Student: A lone phenylalanine sits on a strand in this site, the only aromatic residue there. The target is the BRCT domain of DNA ligase from Rhodococcus jostii, and the binder is a nanobody.

Target: SIPRNLEGLSIVVTGSLETFSRDQAKEAILIRGGKAAGSVSKKTAFVVVGESPGSKHDKAVELGVPVLDEDGFRRLLEGGPDAVAESGV

Starting nanobody: EVQLVESGGGVVQPGGSLRLSCAASGFVFRVYIMYWYRQAAGIERELIASITYGGRAKYVDSVKGRFTISRDNSENTMYLQMNSLRAEDTGLYYCAKHKLMIYTSSGYHPSDEIVWGQGTLVTVSS

The two are predicted to dock like this:
């Protein structure tokens, strides 16, 4: 079974990912207890940025919402927020 | 607006204890690495402890074994339990976070900009 390691986290995906379709990315978030949100707010936990991300990336930088590339997103899915934070040690 | 509000500072004798709190608002607290810094007179602010989302803590050698950082993600609050206080622990204590965290395959890249609280004063004197 898939752990619910994103429980209660709102995540925005913007731009095009290489290995996930938009629907695959949304499903990956939902099955782990997260919410796949359409807009960036101060309640957004992460913004996942693919190619050509547009205004949602700009909003994330403005609001200080953590930004992930696709590799960061894979780490998030595998181990939750701590796996992302520990990757930079 | 991001706010970090420290409390719990005071005057204690050497060997005493204090518990500091940092109330956080305006961001998703539970996904940030949070930090305690301190500043003694005439010295730059120094990092003393950090804590991850899941509660994994790191400390500088000078406080290791005496201080314990912790967090309550449901209350958006971080704590610093300070035991066996010494005169050299006197200073202004700040909670902090980086304004932005970027996570890539090569690791995480915190912004240079740090968001600071107002600080809470700890004085250790006989």
């Amino acid at each position: 079974s898939i752990p619910r390691n994103l429980e209660g986290l709102s995540i925005v995906v913007t731009g095009s990912l290489e290995t996930f379709s938009r629907d695959q990315a949304k499903e990956a978030i939902l099955i782990r207890g997260g919410k796949a949100a359409g807009s960036v707010s101060k309640k957004t936990a992460f913004v996942v940025v693919g190619e050509s991300p547009g205004s949602k990336h700009d909003k994330a930088v403005e609001l200080g919402v953590p930004v992930l590339d696709e590799d960061g997103f894979r780490r998030l899915l595998e181990g939750g927020p701590d796996a992302v934070a520990e990757s930079g040690v | 607006e991001v706010q970090l509000v420290e409390s719990g500072g005071g005057v204690v004798q050497p060997g005493g204890s204090l518990r500091l709190s940092c109330a956080a608002s305006g961001f998703v607290f539970r996904v940030y690495i949070m930090y305690w810094y301190r500043q003694a007179a005439g010295i730059e602010r120094e990092l003393i402890a950090s804590i991850t989302y899941g509660g994994r803590a790191k400390y500088v050698d000078s406080v290791k074994g005496r201080f314990t950082i912790s967090r309550d993600n449901s209350e958006n609050t971080m704590y610093l339990q300070m035991n066996s206080l010494r005169a050299e622990d006197t200073g202004l204590y700040y909670c902090a976070k980086h304004k932005l965290m970027i996570y890539t395959s090569s690791g995480y890249h915190p912004s240079d900009e740090i968001v600071w609280g107002q600080g809470t004063l700890v004085t250790v004197s006989s």

How do they meet?

Tutor: All structures and binding changes here are computed, not measured. Numbering runs sequentially along each chain, without an antibody scheme. The binder's CDR1 loop covers that phenylalanine, Phe46, while CDR2 meets the target's Asp82 and CDR3 runs alongside its Val67 to Asp69. Each candidate carries swaps in the binder and is compared with the incumbent, the best design so far.

Student: Would Thr104→Ser in CDR3 be worth keeping?

Tutor: Not especially; predicted binding barely changes. Threonine rests against the target's Asp69 and hydrogen-bonds through its backbone to Arg75. Serine, a methyl group smaller, only grazes Asp69, and the binder's Arg30 also loses a hydrogen bond. These losses seem to cost little, and the starting design stays.

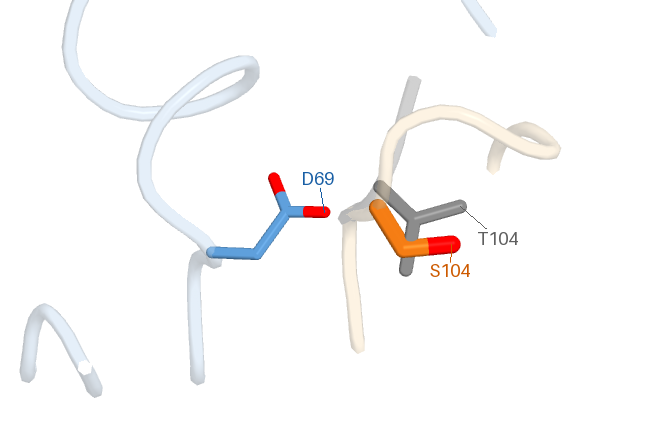
Thr104→Ser beside Asp69, with the old side chain gray, the new one orange and the target's residues blue. These views use one predicted model apiece and draw its polar contacts as dashes; the discussion ignores those that don't recur across predictions.

Student: After Val28→Ala and Tyr53→Arg, does binding go down?

Tutor: Yes, it is predicted to drop. Val28 in CDR1 lies against the target's Lys43 and Ala45, and Tyr53 in CDR2 against Pro81 and Asp82. The candidate cannot be placed reliably, so lost packing is only a guess, and either swap could be responsible.

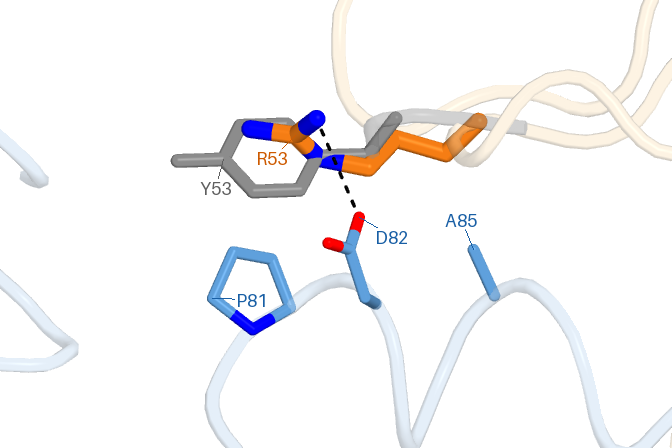
Tyr53→Arg with the target's Pro81, Asp82 and Ala85.

Student: True or false: with Arg56→Gly, the nanobody binds less well than the incumbent.

Tutor: False; it is expected to bind about as well. This CDR2 arginine forms a salt bridge with the target's Glu86, whereas glycine makes no lasting contact. The bridge appears dispensable, perhaps because water competes for both charges.

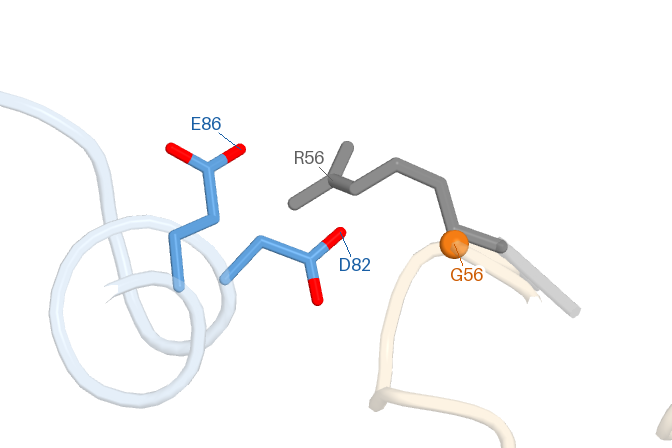
Arg56→Gly near the target's Asp82 and Glu86.

Student: Does Val28→Phe reduce the hold on the target?

Tutor: Yes, the modelled hold is reduced. Valine fits against the target's Lys43 and Ala45, but with phenylalanine no dependable binding arrangement emerges. Both are hydrophobic, so the ring may simply be too bulky.

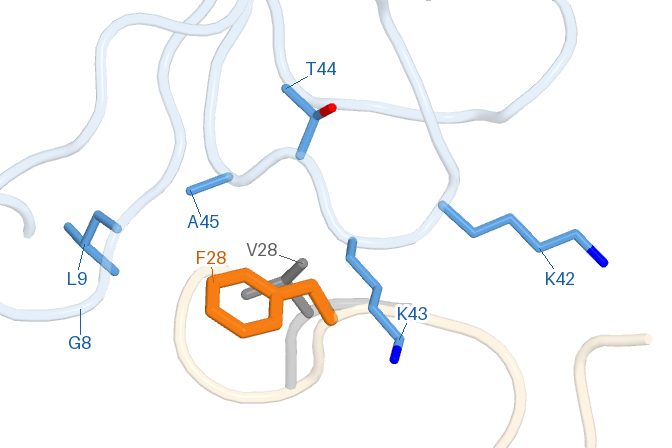
Val28→Phe with the target's Leu9, Lys43 and Ala45.

Student: How does Arg30→Gln in CDR1 look for binding?

Tutor: Unremarkable, with predicted binding about level. Glutamine keeps arginine's contact with the target's Leu9 but drops its hydrogen bond to the Gly8 backbone, suggesting that this bond adds little.

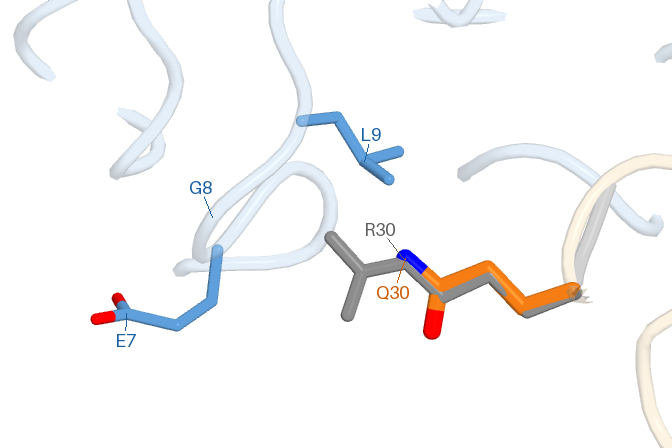
Arg30→Gln beside the target's Glu7, Gly8 and Leu9.

Student: If Arg30→Ser and Ile33→His were adopted, would they be worth keeping?

Tutor: No, computed binding declines. In the incumbent, Arg30 touches the target's Leu9 and Ile33 its Ala85. Shortening one and making the other polar could weaken both contacts, but the candidate's position is uncertain and neither swap is isolated.

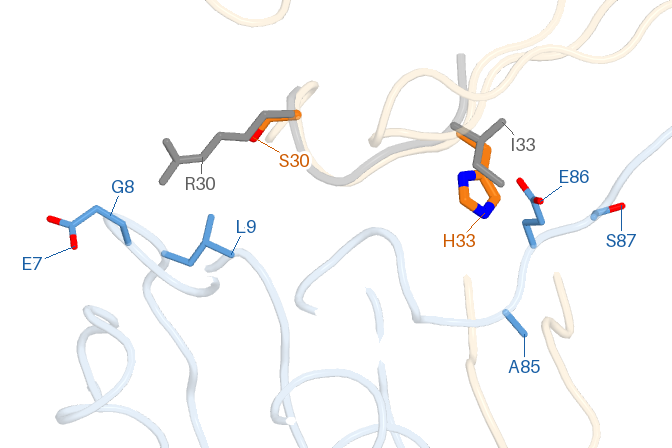
Arg30→Ser and Ile33→His with the target's Glu7 to Leu9 and Ala85 to Ser87.

Student: With Val31→Leu and Gly107→Asp, does binding fall?

Tutor: Yes, in the prediction it falls. Val31 nestles among the target's Leu9, Ala45, Phe46 and Pro81, while Gly107 in CDR3 just brushes Ser87 and Gly88. Leucine might overfill that hydrophobic patch, or aspartate might restrict the loop. There is no trustworthy model of the complex to decide.

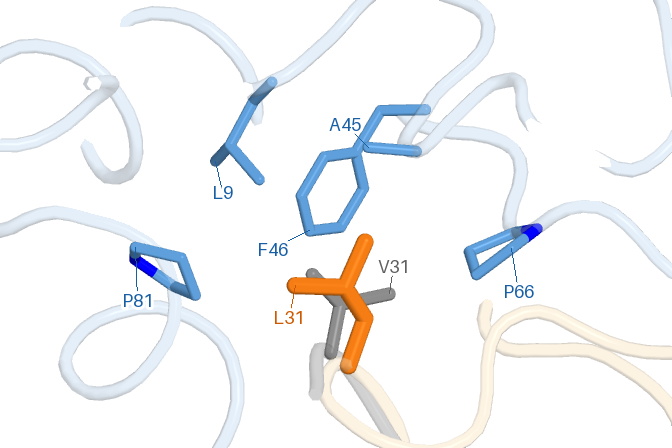
Val31→Leu among the target's Leu9, Ala45, Phe46, Pro66 and Pro81.

Student: True or false: Tyr32→Phe leaves binding weaker than the incumbent's.

Tutor: False; predicted binding is better, and this becomes the incumbent. Removing the hydroxyl in CDR1 gives up a hydrogen bond to the target's Gly64 backbone, but the ring stays on Pro66. The binder's Lys58 also gains contact with the target's Val89. Possibly the hydroxyl's bond does not repay the cost of shedding water.

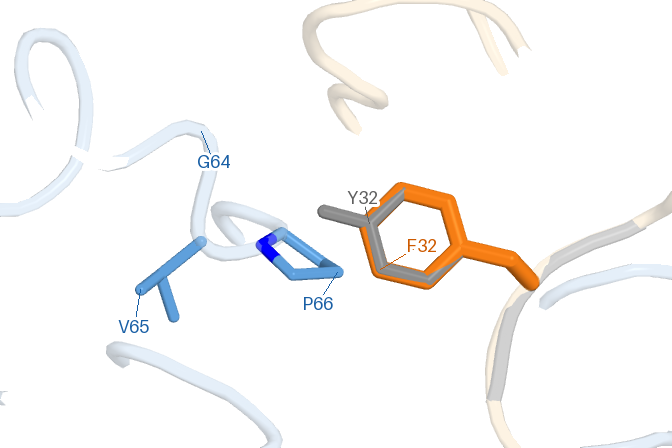
Tyr32→Phe beside the target's Gly64, Val65 and Pro66.

Student: Does Thr52→Ala in CDR2 loosen the hold?

Tutor: No, the computed hold is essentially unaffected. In this incumbent, threonine only skims the target's Asp82 and Ala85, and alanine still skims Asp82, so there seems little to lose. With no gain either, threonine stays.

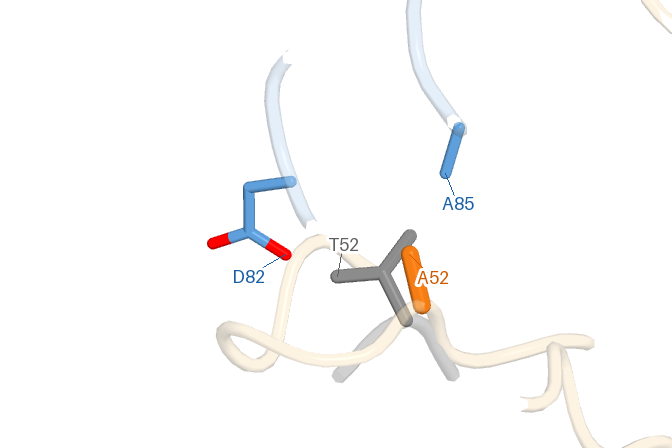
Thr52→Ala near the target's Asp82 and Ala85.

Student: How do Met101→Lys and Ser105→Trp look together?

Tutor: Very poor; predicted binding deteriorates sharply. In CDR3, Met101 pairs backbone to backbone with the target's Val67, and Ser105 sits against Asp71, its backbone bonded to Arg75. The candidate has no reliable placement. A new charge or a large ring might disrupt this closely fitted stretch, but their effects cannot be separated.

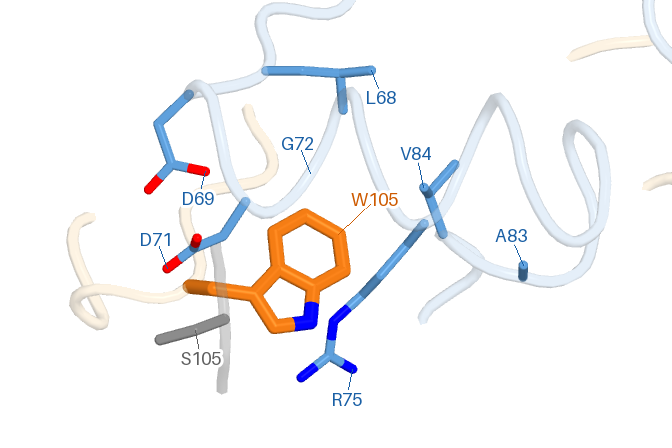
Ser105→Trp with the target's Asp69, Asp71, Gly72 and Arg75.

Student: Would Arg56→Asn with Leu100→Ala be worth adopting?

Tutor: No, binding is expected to decline. Asparagine trades the salt bridge to the target's Glu86 for a hydrogen bond to Asp82. Alanine keeps leucine's contact with the target's Gly64 but loses Val61, and the binder's Thr104 loses its bond to Arg75. Since glycine is tolerated at 56, lost leucine packing is the likelier cause, though unproven.

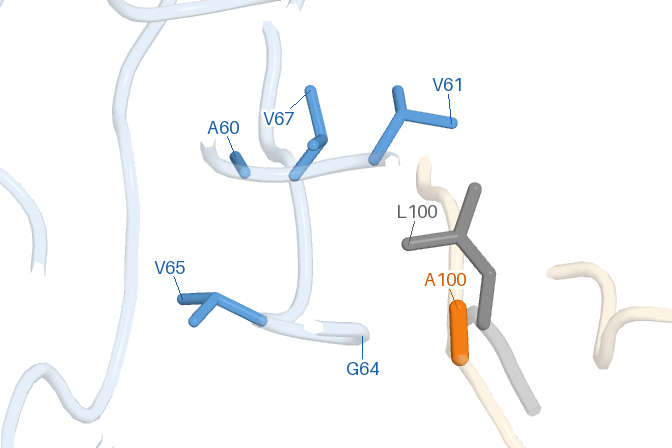
Leu100→Ala with the target's Val61, Gly64 and Val67.

Student: After Tyr103→Glu, does binding go down?

Tutor: Yes, modelled binding goes down. This CDR3 tyrosine lies across the target's Pro66, Leu68, Val84 and Ala85, and its backbone pairs with Val67 and Asp69. Glutamate retains only the Val67 bond and Leu68 contact, and puts a negative charge near Asp69. Lost packing and repulsion probably both matter.

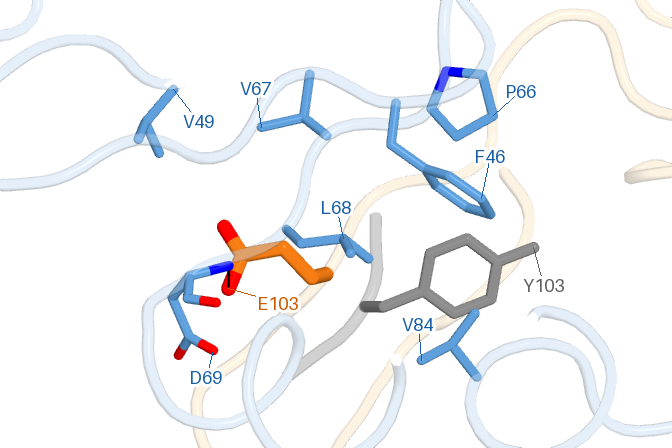
Tyr103→Glu among the target's Pro66 to Asp69 and Val84.

Student: True or false: with Val28→Asp and Thr104→Asp, binding falls short of the incumbent's.

Tutor: True, by a large predicted margin, and no credible complex emerges. One carboxylate replaces the valine lying against the target's Lys43 and Ala45, and the other replaces the threonine next to its Asp69. Burying a charge and approaching a like charge are both plausible penalties.

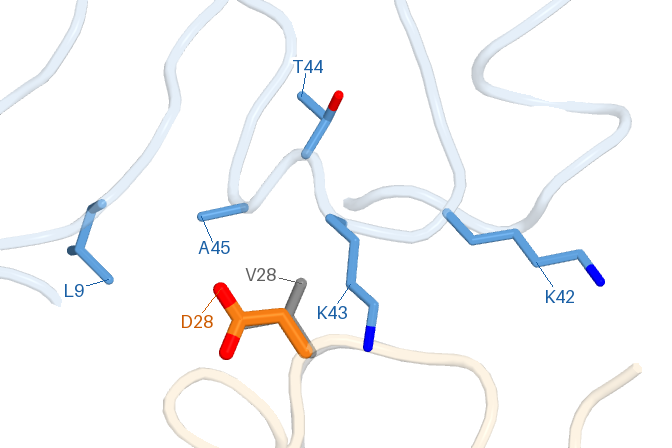
Val28→Asp with the target's Leu9 and Lys42 to Ala45.

Student: Do Lys99→Tyr and Met101→Gln reduce the hold?

Tutor: No, the predicted hold becomes firmer, and both join Phe32 in the incumbent. Lysine hardly reaches the target's Gly64, whereas tyrosine rests on it and hydrogen-bonds to the Glu62 backbone. Glutamine preserves the backbone pairing with the target's Val67 and adds contact with Pro66. CDR3 seems to fit more fully, though neither swap can take sole credit.

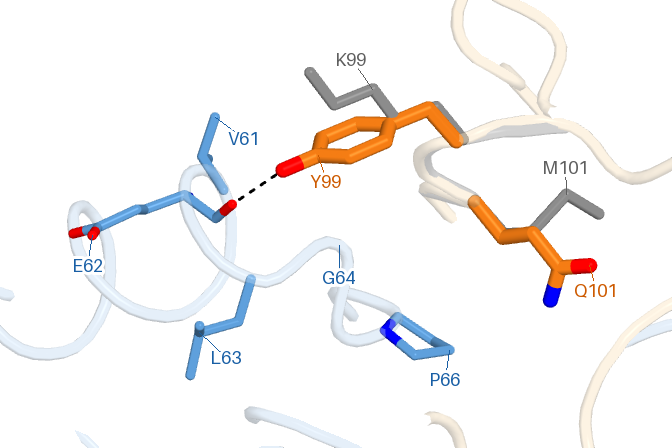
Lys99→Tyr and Met101→Gln with the target's Val61, Glu62, Gly64 and Pro66.

Student: How does Thr104→Ile look?

Tutor: Unremarkable; computed binding is about the same, so threonine remains. Isoleucine still leans on the target's Asp69, though the backbone bond to Arg75 disappears. With serine also tolerated, this position appears to accept some variety among uncharged side chains.

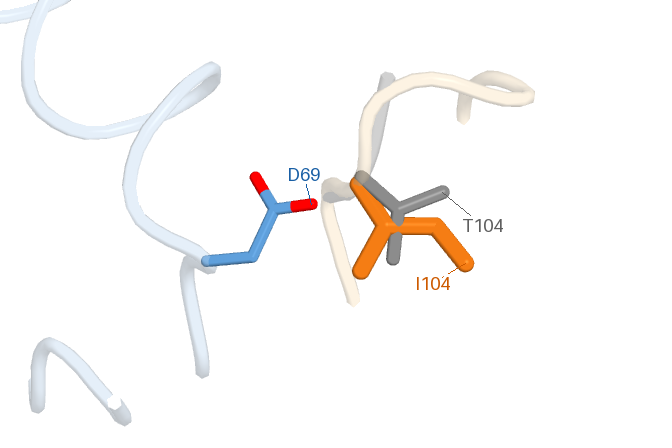
Thr104→Ile beside the target's Asp69.

Student: If Tyr108→Phe in CDR3 were adopted, would it be worth keeping?

Tutor: Yes, predicted binding improves, and it is carried forward. The ring shifts from the target's Gly88 to Ala85 and Glu86. The binder's Arg56 now forms a salt bridge with Asp82, and its Ile33 reaches Ser87, although some other contacts go. Without its hydroxyl, the ring may settle more readily against nonpolar atoms.

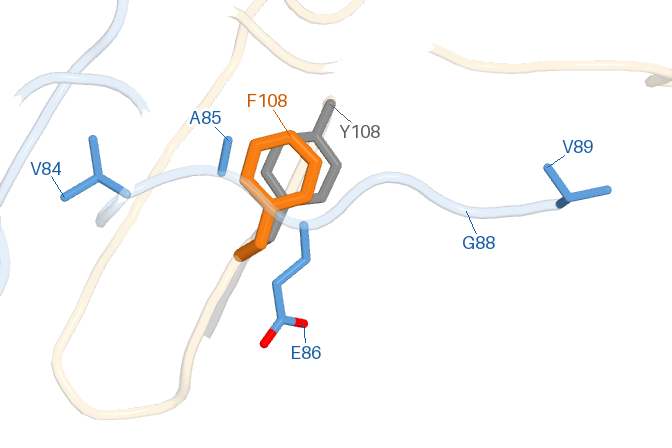
Tyr108→Phe with the target's Ala85, Glu86 and Gly88.

Student: After Arg30→Gln and Tyr53→Trp, does binding drop?

Tutor: Yes, it is predicted to drop. Glutamine keeps the target's Leu9 but loses arginine's hydrogen bond, here to the Glu7 backbone. Tryptophan retains tyrosine's packing and adds the target's Val84, yet loses the backbone bond to Asp82. The binder's Tyr99 and Tyr103 lose hydrogen bonds too. Arg30→Gln alone is neutral in the starting design, so suspicion falls on the larger ring.

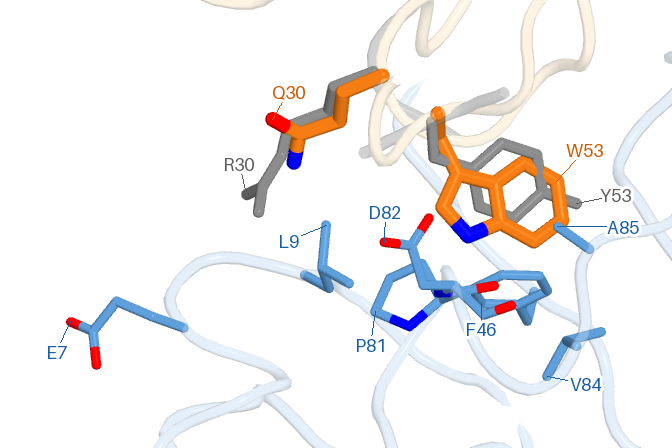
Tyr53→Trp and Arg30→Gln with the target's Glu7, Leu9, Pro81, Asp82 and Val84.

Student: Which design is best overall?

Tutor: The one carrying Tyr32→Phe, Lys99→Tyr, Met101→Gln and Tyr108→Phe, which is predicted to bind far better than the start.

Its sequence: EVQLVESGGGVVQPGGSLRLSCAASGFVFRVFIMYWYRQAAGIERELIASITYGGRAKYVDSVKGRFTISRDNSENTMYLQMNSLRAEDTGLYYCAKHYLQIYTSSGFHPSDEIVWGQGTLVTVSS

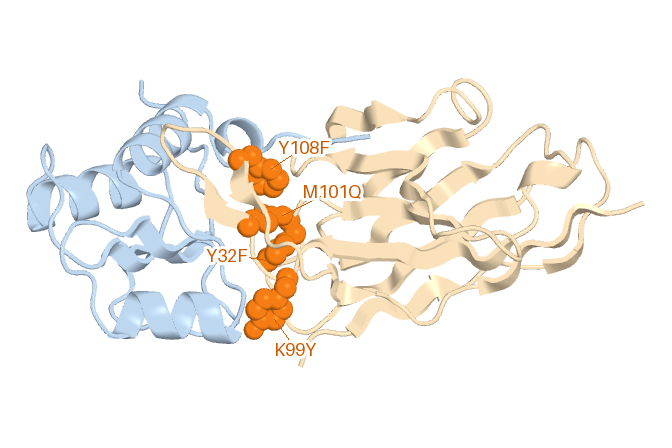
The whole final complex, with the target pale blue, the binder pale orange and side chains that differ from the start as orange spheres.

Student: So what does this target want from a binder?

Tutor: The predictions favor a CDR3 whose backbone pairs with the target's Val67 and Asp69, with the binder's Tyr103 covering the surface beside them. They favor Tyr99 and Gln101 as a pair, and probably a substantial hydrophobic residue at 100, along the target's Val61 to Pro66. At binder positions 32 and 108, they prefer phenylalanine to tyrosine.

They also favor keeping a compact valine at 28 and, less certainly because the evidence comes from paired swaps, Val31 over the target's Phe46, Tyr53 by its Pro81 and Asp82, and a small residue at 105. Binder positions 30, 52, 56 and 104 tolerate the single swaps tried. What to avoid, by these predictions, is extra bulk at 28 and perhaps at 31, 53 and 105, along with acidic side chains at 103 and possibly at 28 and 104.